# Mutating a minibinder against a RiboL-PSP-HEPN domain protein

The target was a RiboL-PSP-HEPN domain-containing protein from Alphaproteobacteria.

Target sequence: MLKKKLMHSRSAYLHAVRALPSPENLHSGPIRQNSFEFTRADQIESQLIELGWAFFPRYEACLDKWLKDQGVKLSKQVQLKDWLTSRGVSIPAEFSEGLKLYRQIRNTLHHDDGASLSGNPETEIHLLPEYMENFFELFCWIGTEVETANRADEGESRQPAAPFALPSRGASEKPSPLSDRG

Starting binder: MSEEEQTEIFQAFLRLLERVAERYGLGEDVGPLLEELERLFGQLEEEIQAELAAQFERWFALFPPDPPPEEVENMLRAAAKMLYFKVRRMRRRR

Folding the sequences together gives this model.
Amino acid sequence: MLKKKLMHSRSAYLHAVRALPSPENLHSGPIRQNSFEFTRADQIESQLIELGWAFFPRYEACLDKWLKDQGVKLSKQVQLKDWLTSRGVSIPAEFSEGLKLYRQIRNTLHHDDGASLSGNPETEIHLLPEYMENFFELFCWIGTEVETANRADEGESRQPAAPFALPSRGASEKPSPLSDRG
Amino acid sequence: MSEEEQTEIFQAFLRLLERVAERYGLGEDVGPLLEELERLFGQLEEEIQAELAAQFERWFALFPPDPPPEEVENMLRAAAKMLYFKVRRMRRRR
């Protein structure tokens, strides 16, 4: 399951985030950690942005591997948003923005020499922990929606396995149509 | 309430959140700290309360049932950093 694979990378990311100083403690003076001295919240923010860029490729790799298992390879002609729509997935507005941002990041990752890919605090996209969690949520949502659509296509087993000819036990049960998420 | 007082309350809220995270990761009772956390939360500006509540709701929805305590601790500690910079950005837009 895509969510399970993503959880490993997310856990490693959150451990790295945890290791940085807490900016709310700077009010009582500088924080010395190892050989570094943190005096401003901006220093912590810069390190968080670098961590986001260091770990985002792990999230992308999980999604790409899962997409390959779904029989799809993203390209200029096969975009994630369009593929989801072709699967009958209704995309809420908040995830539509995330899909646009992911496409922008993916284009940057696959068209640069790779030298500006990781940890560049000058990028227009600052992968702070909030954005990283939004991508975790987005990718989990994708996995859930596609798997739900796959089960609807195959006749989901939440219906009783018994034929409709056995009405005295569970007689009023009906197949449930796939619900619109949004 | 002054902006300085709001900042002090918010930073105290974040420090308490990290104390909750630490004790939760150790398997200790966090009930009294959670009560205090809720009291500090209530003193924050309504706009900030709404944003923080929405973020906590989303984070808890992402947990599997019965998550390991250390995973909850890590998330709460990361949440403190996320909320710090989120609120800082919100205030700078004003």

All structures and effects described here came from computation, not from experiment.

## L14→I and M75→F

Binder L14 (helix 1) rested against target E24, while M75 (helix 4) grazed target R10, L14 and E133. Predicted binding was weaker, so the starting design remained the baseline. I14 still met E24 and F75 packed against E133, but the binder shifted and its R15 traded a hydrogen bond to E24's backbone for a salt bridge. Either mutation could have been responsible.

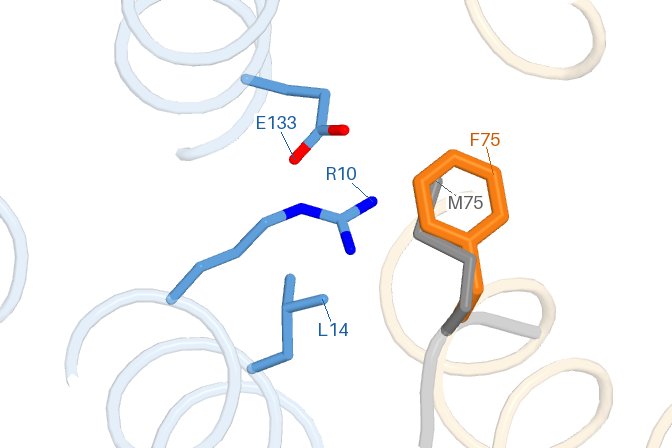
M75→F near target R10, L14 and E133, with the old side chain gray, the new one orange and target residues blue. Dashes in these pictures mark polar contacts in a single prediction; a bond that most other predictions lack is treated as absent in the text.

## L14→F and E73→P

Binder L14 lay against target E24, and E73 (helix 4) formed a salt bridge with target R18. The predicted effect was strongly negative, with no reliable placement of the binder. Proline removes the charge and tends to disrupt helices, though the bulkier F14 may also have mattered.

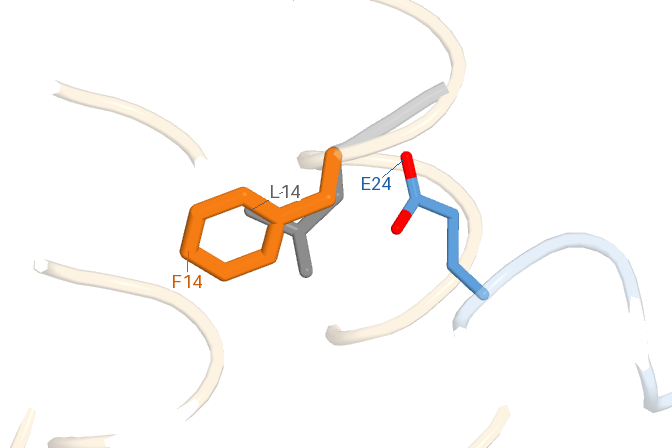
L14→F, laid onto the earlier design's pose, beside target E24.

## Q11→H and A78→S

Binder Q11 (helix 1) touched target E24, and A78 (helix 4) only brushed target L14 and V17. Predicted binding was stronger, and this mutant became the baseline. H11 kept the E24 contact, while S78 packed against both target residues and hydrogen-bonded to the L14 backbone. Serine plausibly added a polar anchor with little bulk, but its contribution was not separated from histidine's.

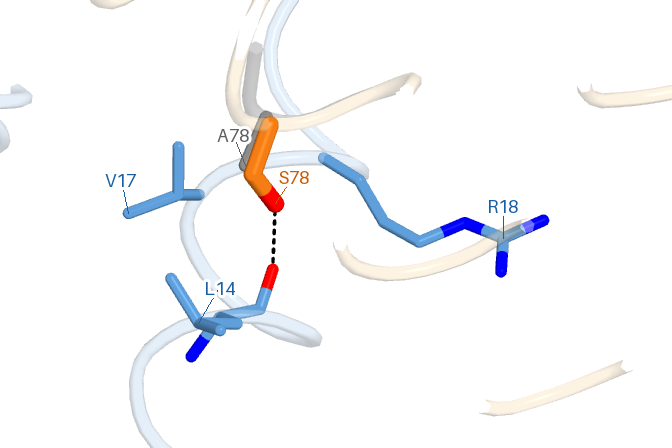
A78→S with target L14, V17 and R18.

## L14→M and K86→R

Binder L14 contacted target E24, and K86 (helix 4) paired with target E130. Conservative as the mutations were, predicted binding was much weaker. Both interactions survived, but the pose moved, separating binder M82 from target E133 and binder Y84 from target A41. The local contacts did not explain so large a drop.

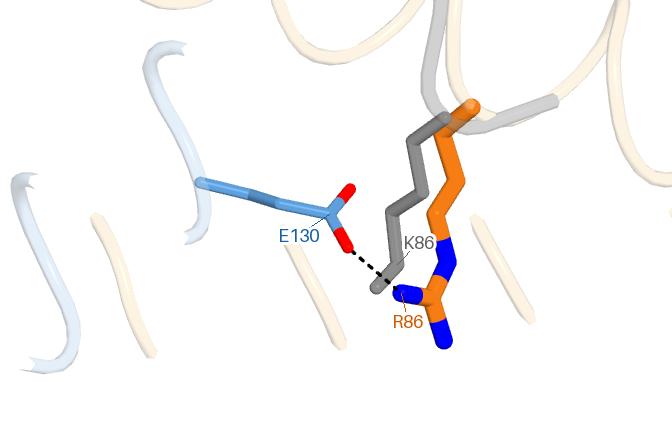
K86→R next to target E130.

## R39→K and E73→F

Binder R39 (helix 2) had no consistent target partner, whereas E73 was salt-bridged to target R18. This pair had a large negative predicted effect and gave no trustworthy complex. Phenylalanine, like proline, cannot supply the opposite charge, which suggested that the bridge mattered, although neither E73 mutation was tested alone.

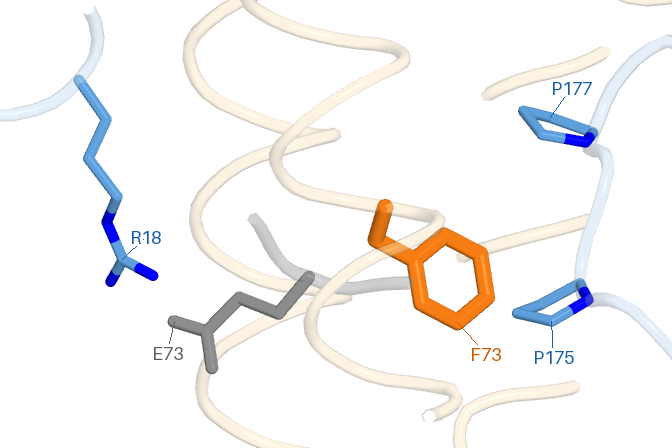
E73→F, overlaid on the earlier design's pose, with target R18, P175 and P177.

## F41→I and F85→V

Binder F41 (helix 2) just reached target R181, while F85 (helix 4) nestled among target P23, A41, I44, E45 and L48. Predicted binding became far weaker, and the pose was uncertain. Valine was probably too short for that largely nonpolar patch, and losing F41 may have disturbed the binder's own packing.

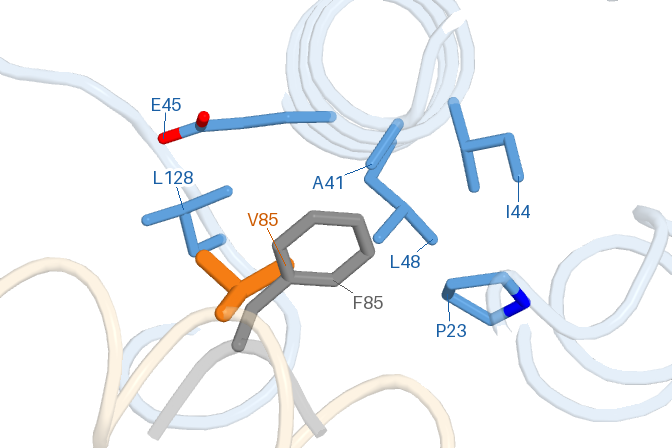
F85→V among target P23, A41, I44, E45, L48 and L128.

## F56→V and F85→I

Binder F56 (helix 3) leaned on target L178, and F85 covered the patch around target I44. The predicted effect was again strongly negative. In a shifted pose, V56 had no stable partner and I85 reached only target E45. Hydrophobicity alone apparently could not replace the reach of these rings, though the blame could not be divided between them.

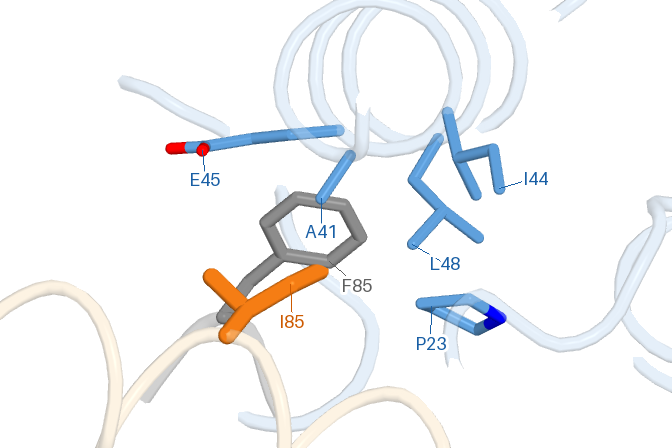
F85→I with target P23, A41, I44, E45 and L48.

## L62→W and A80→R

Binder L62 (helix 3) touched target F136 and hydrogen-bonded through its backbone to target K3. A80 (helix 4) skimmed target E24. Predicted binding was essentially unchanged, and the baseline stayed. W62 spread onto target K3, E137, C140 and W141, and R80 formed a salt bridge with E24. However, the binder moved and its E18 lost a hydrogen bond to target S22, so gains and losses may have cancelled.

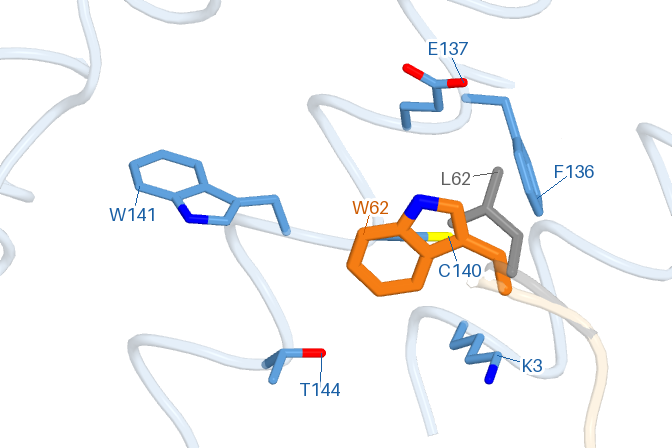
L62→W, with the old binder laid onto the new pose, near target K3, F136, E137, C140 and W141.

## F41→I and R58→I

Binder F41 lay at the fringe near target R181, and R58 (helix 3) formed a salt bridge with target E137. The mutant was predicted to bind much more weakly. I58 ended up against target F36 and Q47, and binder H11, L14 and R15 lost contacts with target E24. Removing the charge may have unseated the binder, but F41→I had now featured in two large losses and was also suspect.

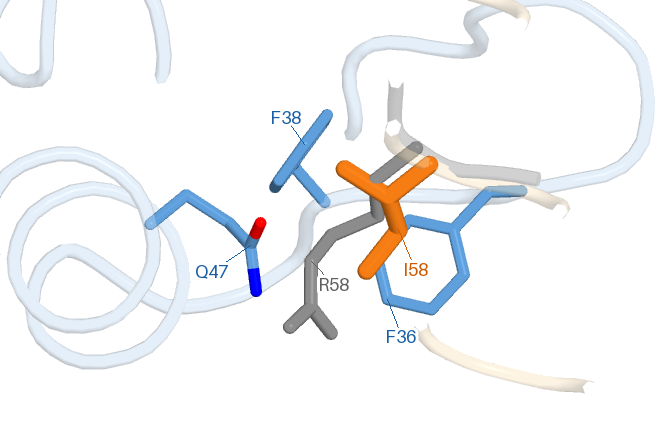
R58→I, with the old binder placed on the new pose, near target F36, F38 and Q47.

## M82→T and F85→M

On helix 4, binder M82 lay across target P129 and E133, beside F85 on its nonpolar patch. Predicted binding was far weaker, with no dependable pose. Flexible methionine may have been another poor substitute for the flat ring, while threonine shortened a neighboring contact residue and is less comfortable in helices.

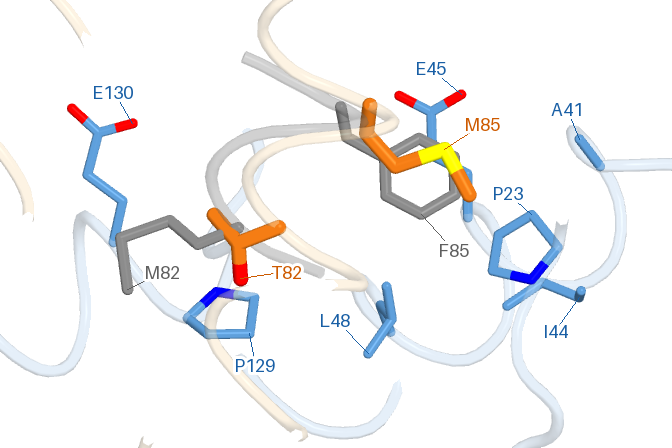
F85→M and M82→T with target P23, A41, I44, E45, L48, P129 and E130.

## E18→K and P64→R

Binder E18 (helix 1) hydrogen-bonded to target S22 but sat near the like-charged target E24. P64, in a loop, had no regular target contact. The predicted effect was negative. K18 kept the hydrogen bond and gained a salt bridge to E24, so the contacts offered no explanation. The pose shifted, perhaps because the loop lost its stiff proline, while R64 found no steady partner.

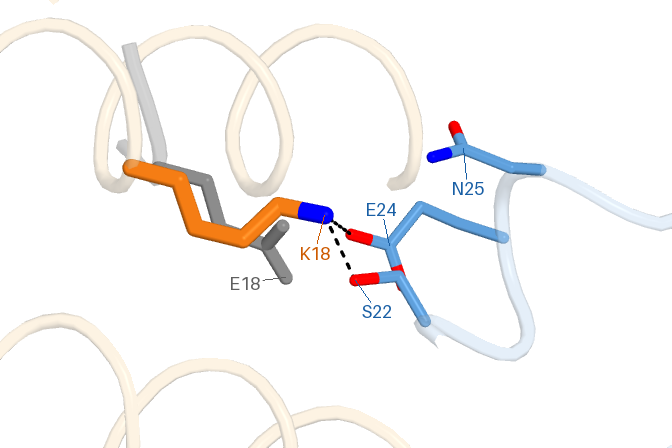
E18→K beside target S22, E24 and N25.

## M75→F and R77→S

On helix 4, binder M75 barely reached target R10, and R77 pressed against target R18, placing two positive charges together. Stronger predicted binding made this mutant the new baseline. With the pose adjusted, F75 packed against target E133, and S77 still touched R18 without the repulsion. Because M75→F had earlier accompanied a loss, charge relief was an appealing explanation, but both the partner mutation and the baseline differed.

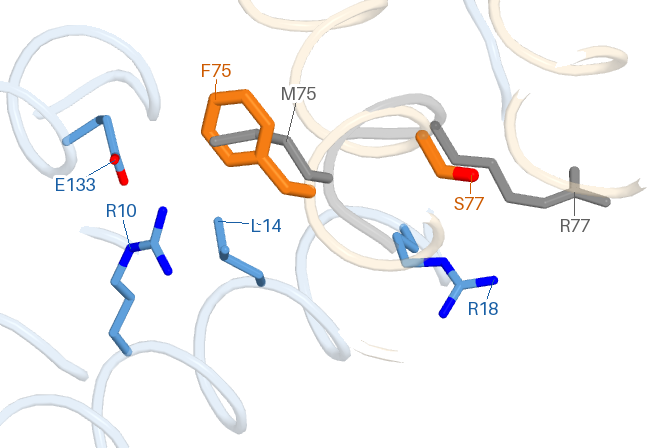
M75→F and R77→S with target R10, L14, R18 and E133.

## Y84→F and K86→I

Binder Y84 (helix 4) contacted target P23, E24 and A41, and K86 was salt-bridged to target E130. Predicted binding came out weaker. F84 retained its neighbors, whereas I86 touched E130 without being able to pair with its charge. The lost bridge was a likely cost, although the binder also moved and its K81 left target L48.

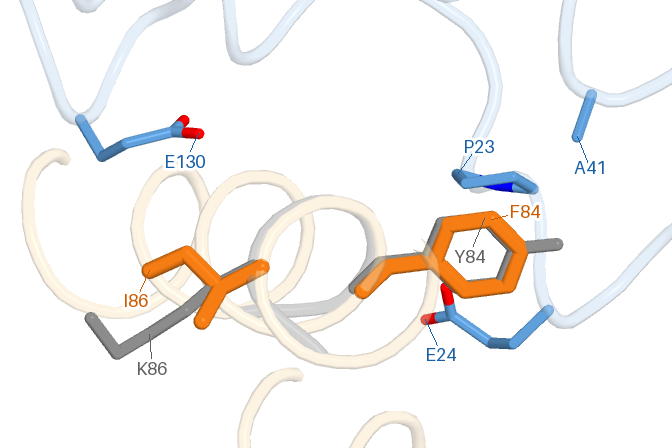
Y84→F and K86→I with target P23, E24, A41 and E130.

## L34→S and K81→N

Binder L34 (helix 2) had no lasting target contact. K81 (helix 4) ran along target V17, L20 and L48, hydrogen-bonding to the backbones of the first two. These mutations had a negative predicted effect. N81 still touched V17 and L48 in a shifted pose but made neither hydrogen bond, presumably because it was too short. S34 might also have loosened the binder's fold.

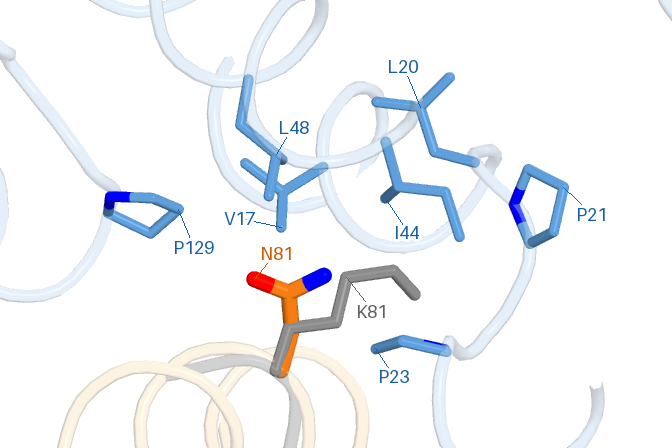
K81→N among target V17, L20, P21, P23, I44, L48 and P129.

## L14→R and E57→Q

Binder L14 sat against target E24, while E57 (helix 3) made no consistent target contact. The predicted effect was large and negative. R14 gained a salt bridge to E24, but the binder moved, its R15 lost the bond to E24's backbone, and its K81 lost the bond to target V17. Every replacement of L14 had accompanied a loss, hinting that leucine's shape helped seat the binder.

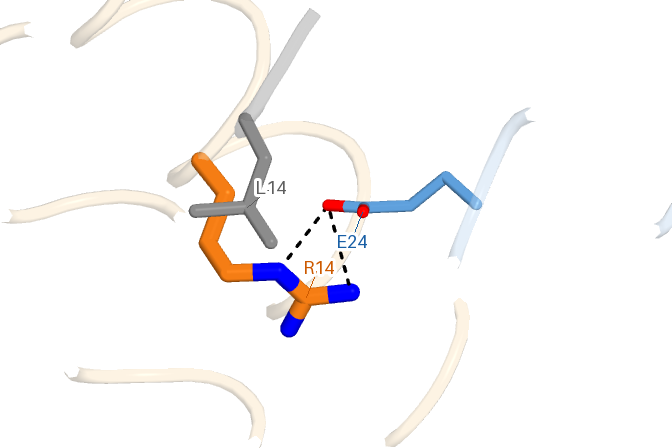
L14→R facing target E24.

## R15→K and Y24→F

On helix 1, binder R15 hydrogen-bonded to the backbone of target E24 and touched target N25, while Y24 had no steady partner. Predicted binding was about the same, so neither mutation was kept. After a shift in pose, K15 lay against E24 and N25 and hydrogen-bonded to target H27, which may have compensated for the original bond.

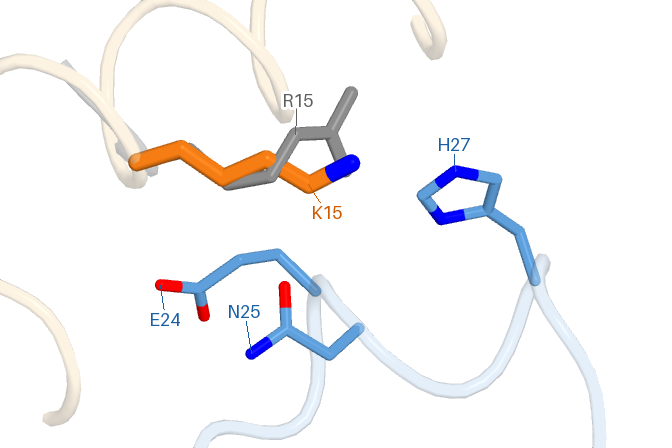
R15→K near target E24, N25 and H27.

## A53→R and S78→M

Binder A53 (helix 3) had no stable target contact, and S78 hydrogen-bonded to the backbone of target L14. Predicted binding was weaker. R53 found no partner, while M78 extended to target P129 and E133 but gave up the hydrogen bond. Binder N74 also lost contacts with target S11 and H15, and binder M82 left E133, suggesting that the added bulk displaced helix 4.

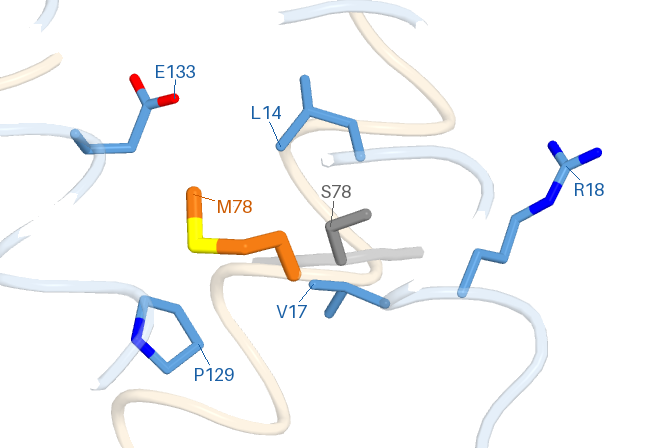
S78→M with target L14, V17, R18, P129 and E133.

## The final design

The best design carried Q11→H, M75→F, R77→S and A78→S. Its modelled interface was confident, and its predicted binding was much stronger than the starting binder's.

Final binder: MSEEEQTEIFHAFLRLLERVAERYGLGEDVGPLLEELERLFGQLEEEIQAELAAQFERWFALFPPDPPPEEVENFLSSAAKMLYFKVRRMRRRR

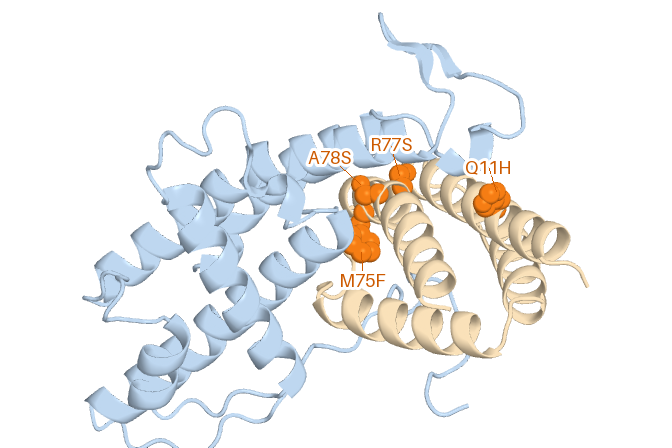
The final complex, with the target pale blue, the binder pale orange and side chains that differ from the start as orange spheres.

## What this target wants from a binder

Binder helix 4 carried most of the modelled interface. The predictions favored phenylalanine at 85 against target P23, A41, I44 and L48, a long lysine at 81 reaching the target backbone, and a small hydrogen-bonding residue at 78. Helix 1 did best with leucine at 14 beside target E24, while position 15 accepted arginine or lysine.

The preferred charges complemented the target: glutamate at binder 73 and a neutral residue at 77 facing target R18, and lysine at 86 facing target E130. Binder R88 and R89 also paired with target acids but were never varied.

The predictions argued against aliphatic replacements at 85, bulk at 78 and removing existing salt bridges, while new bridges to target E24 brought no overall gain. Since all mutations came in pairs, these single-position preferences remain inferences.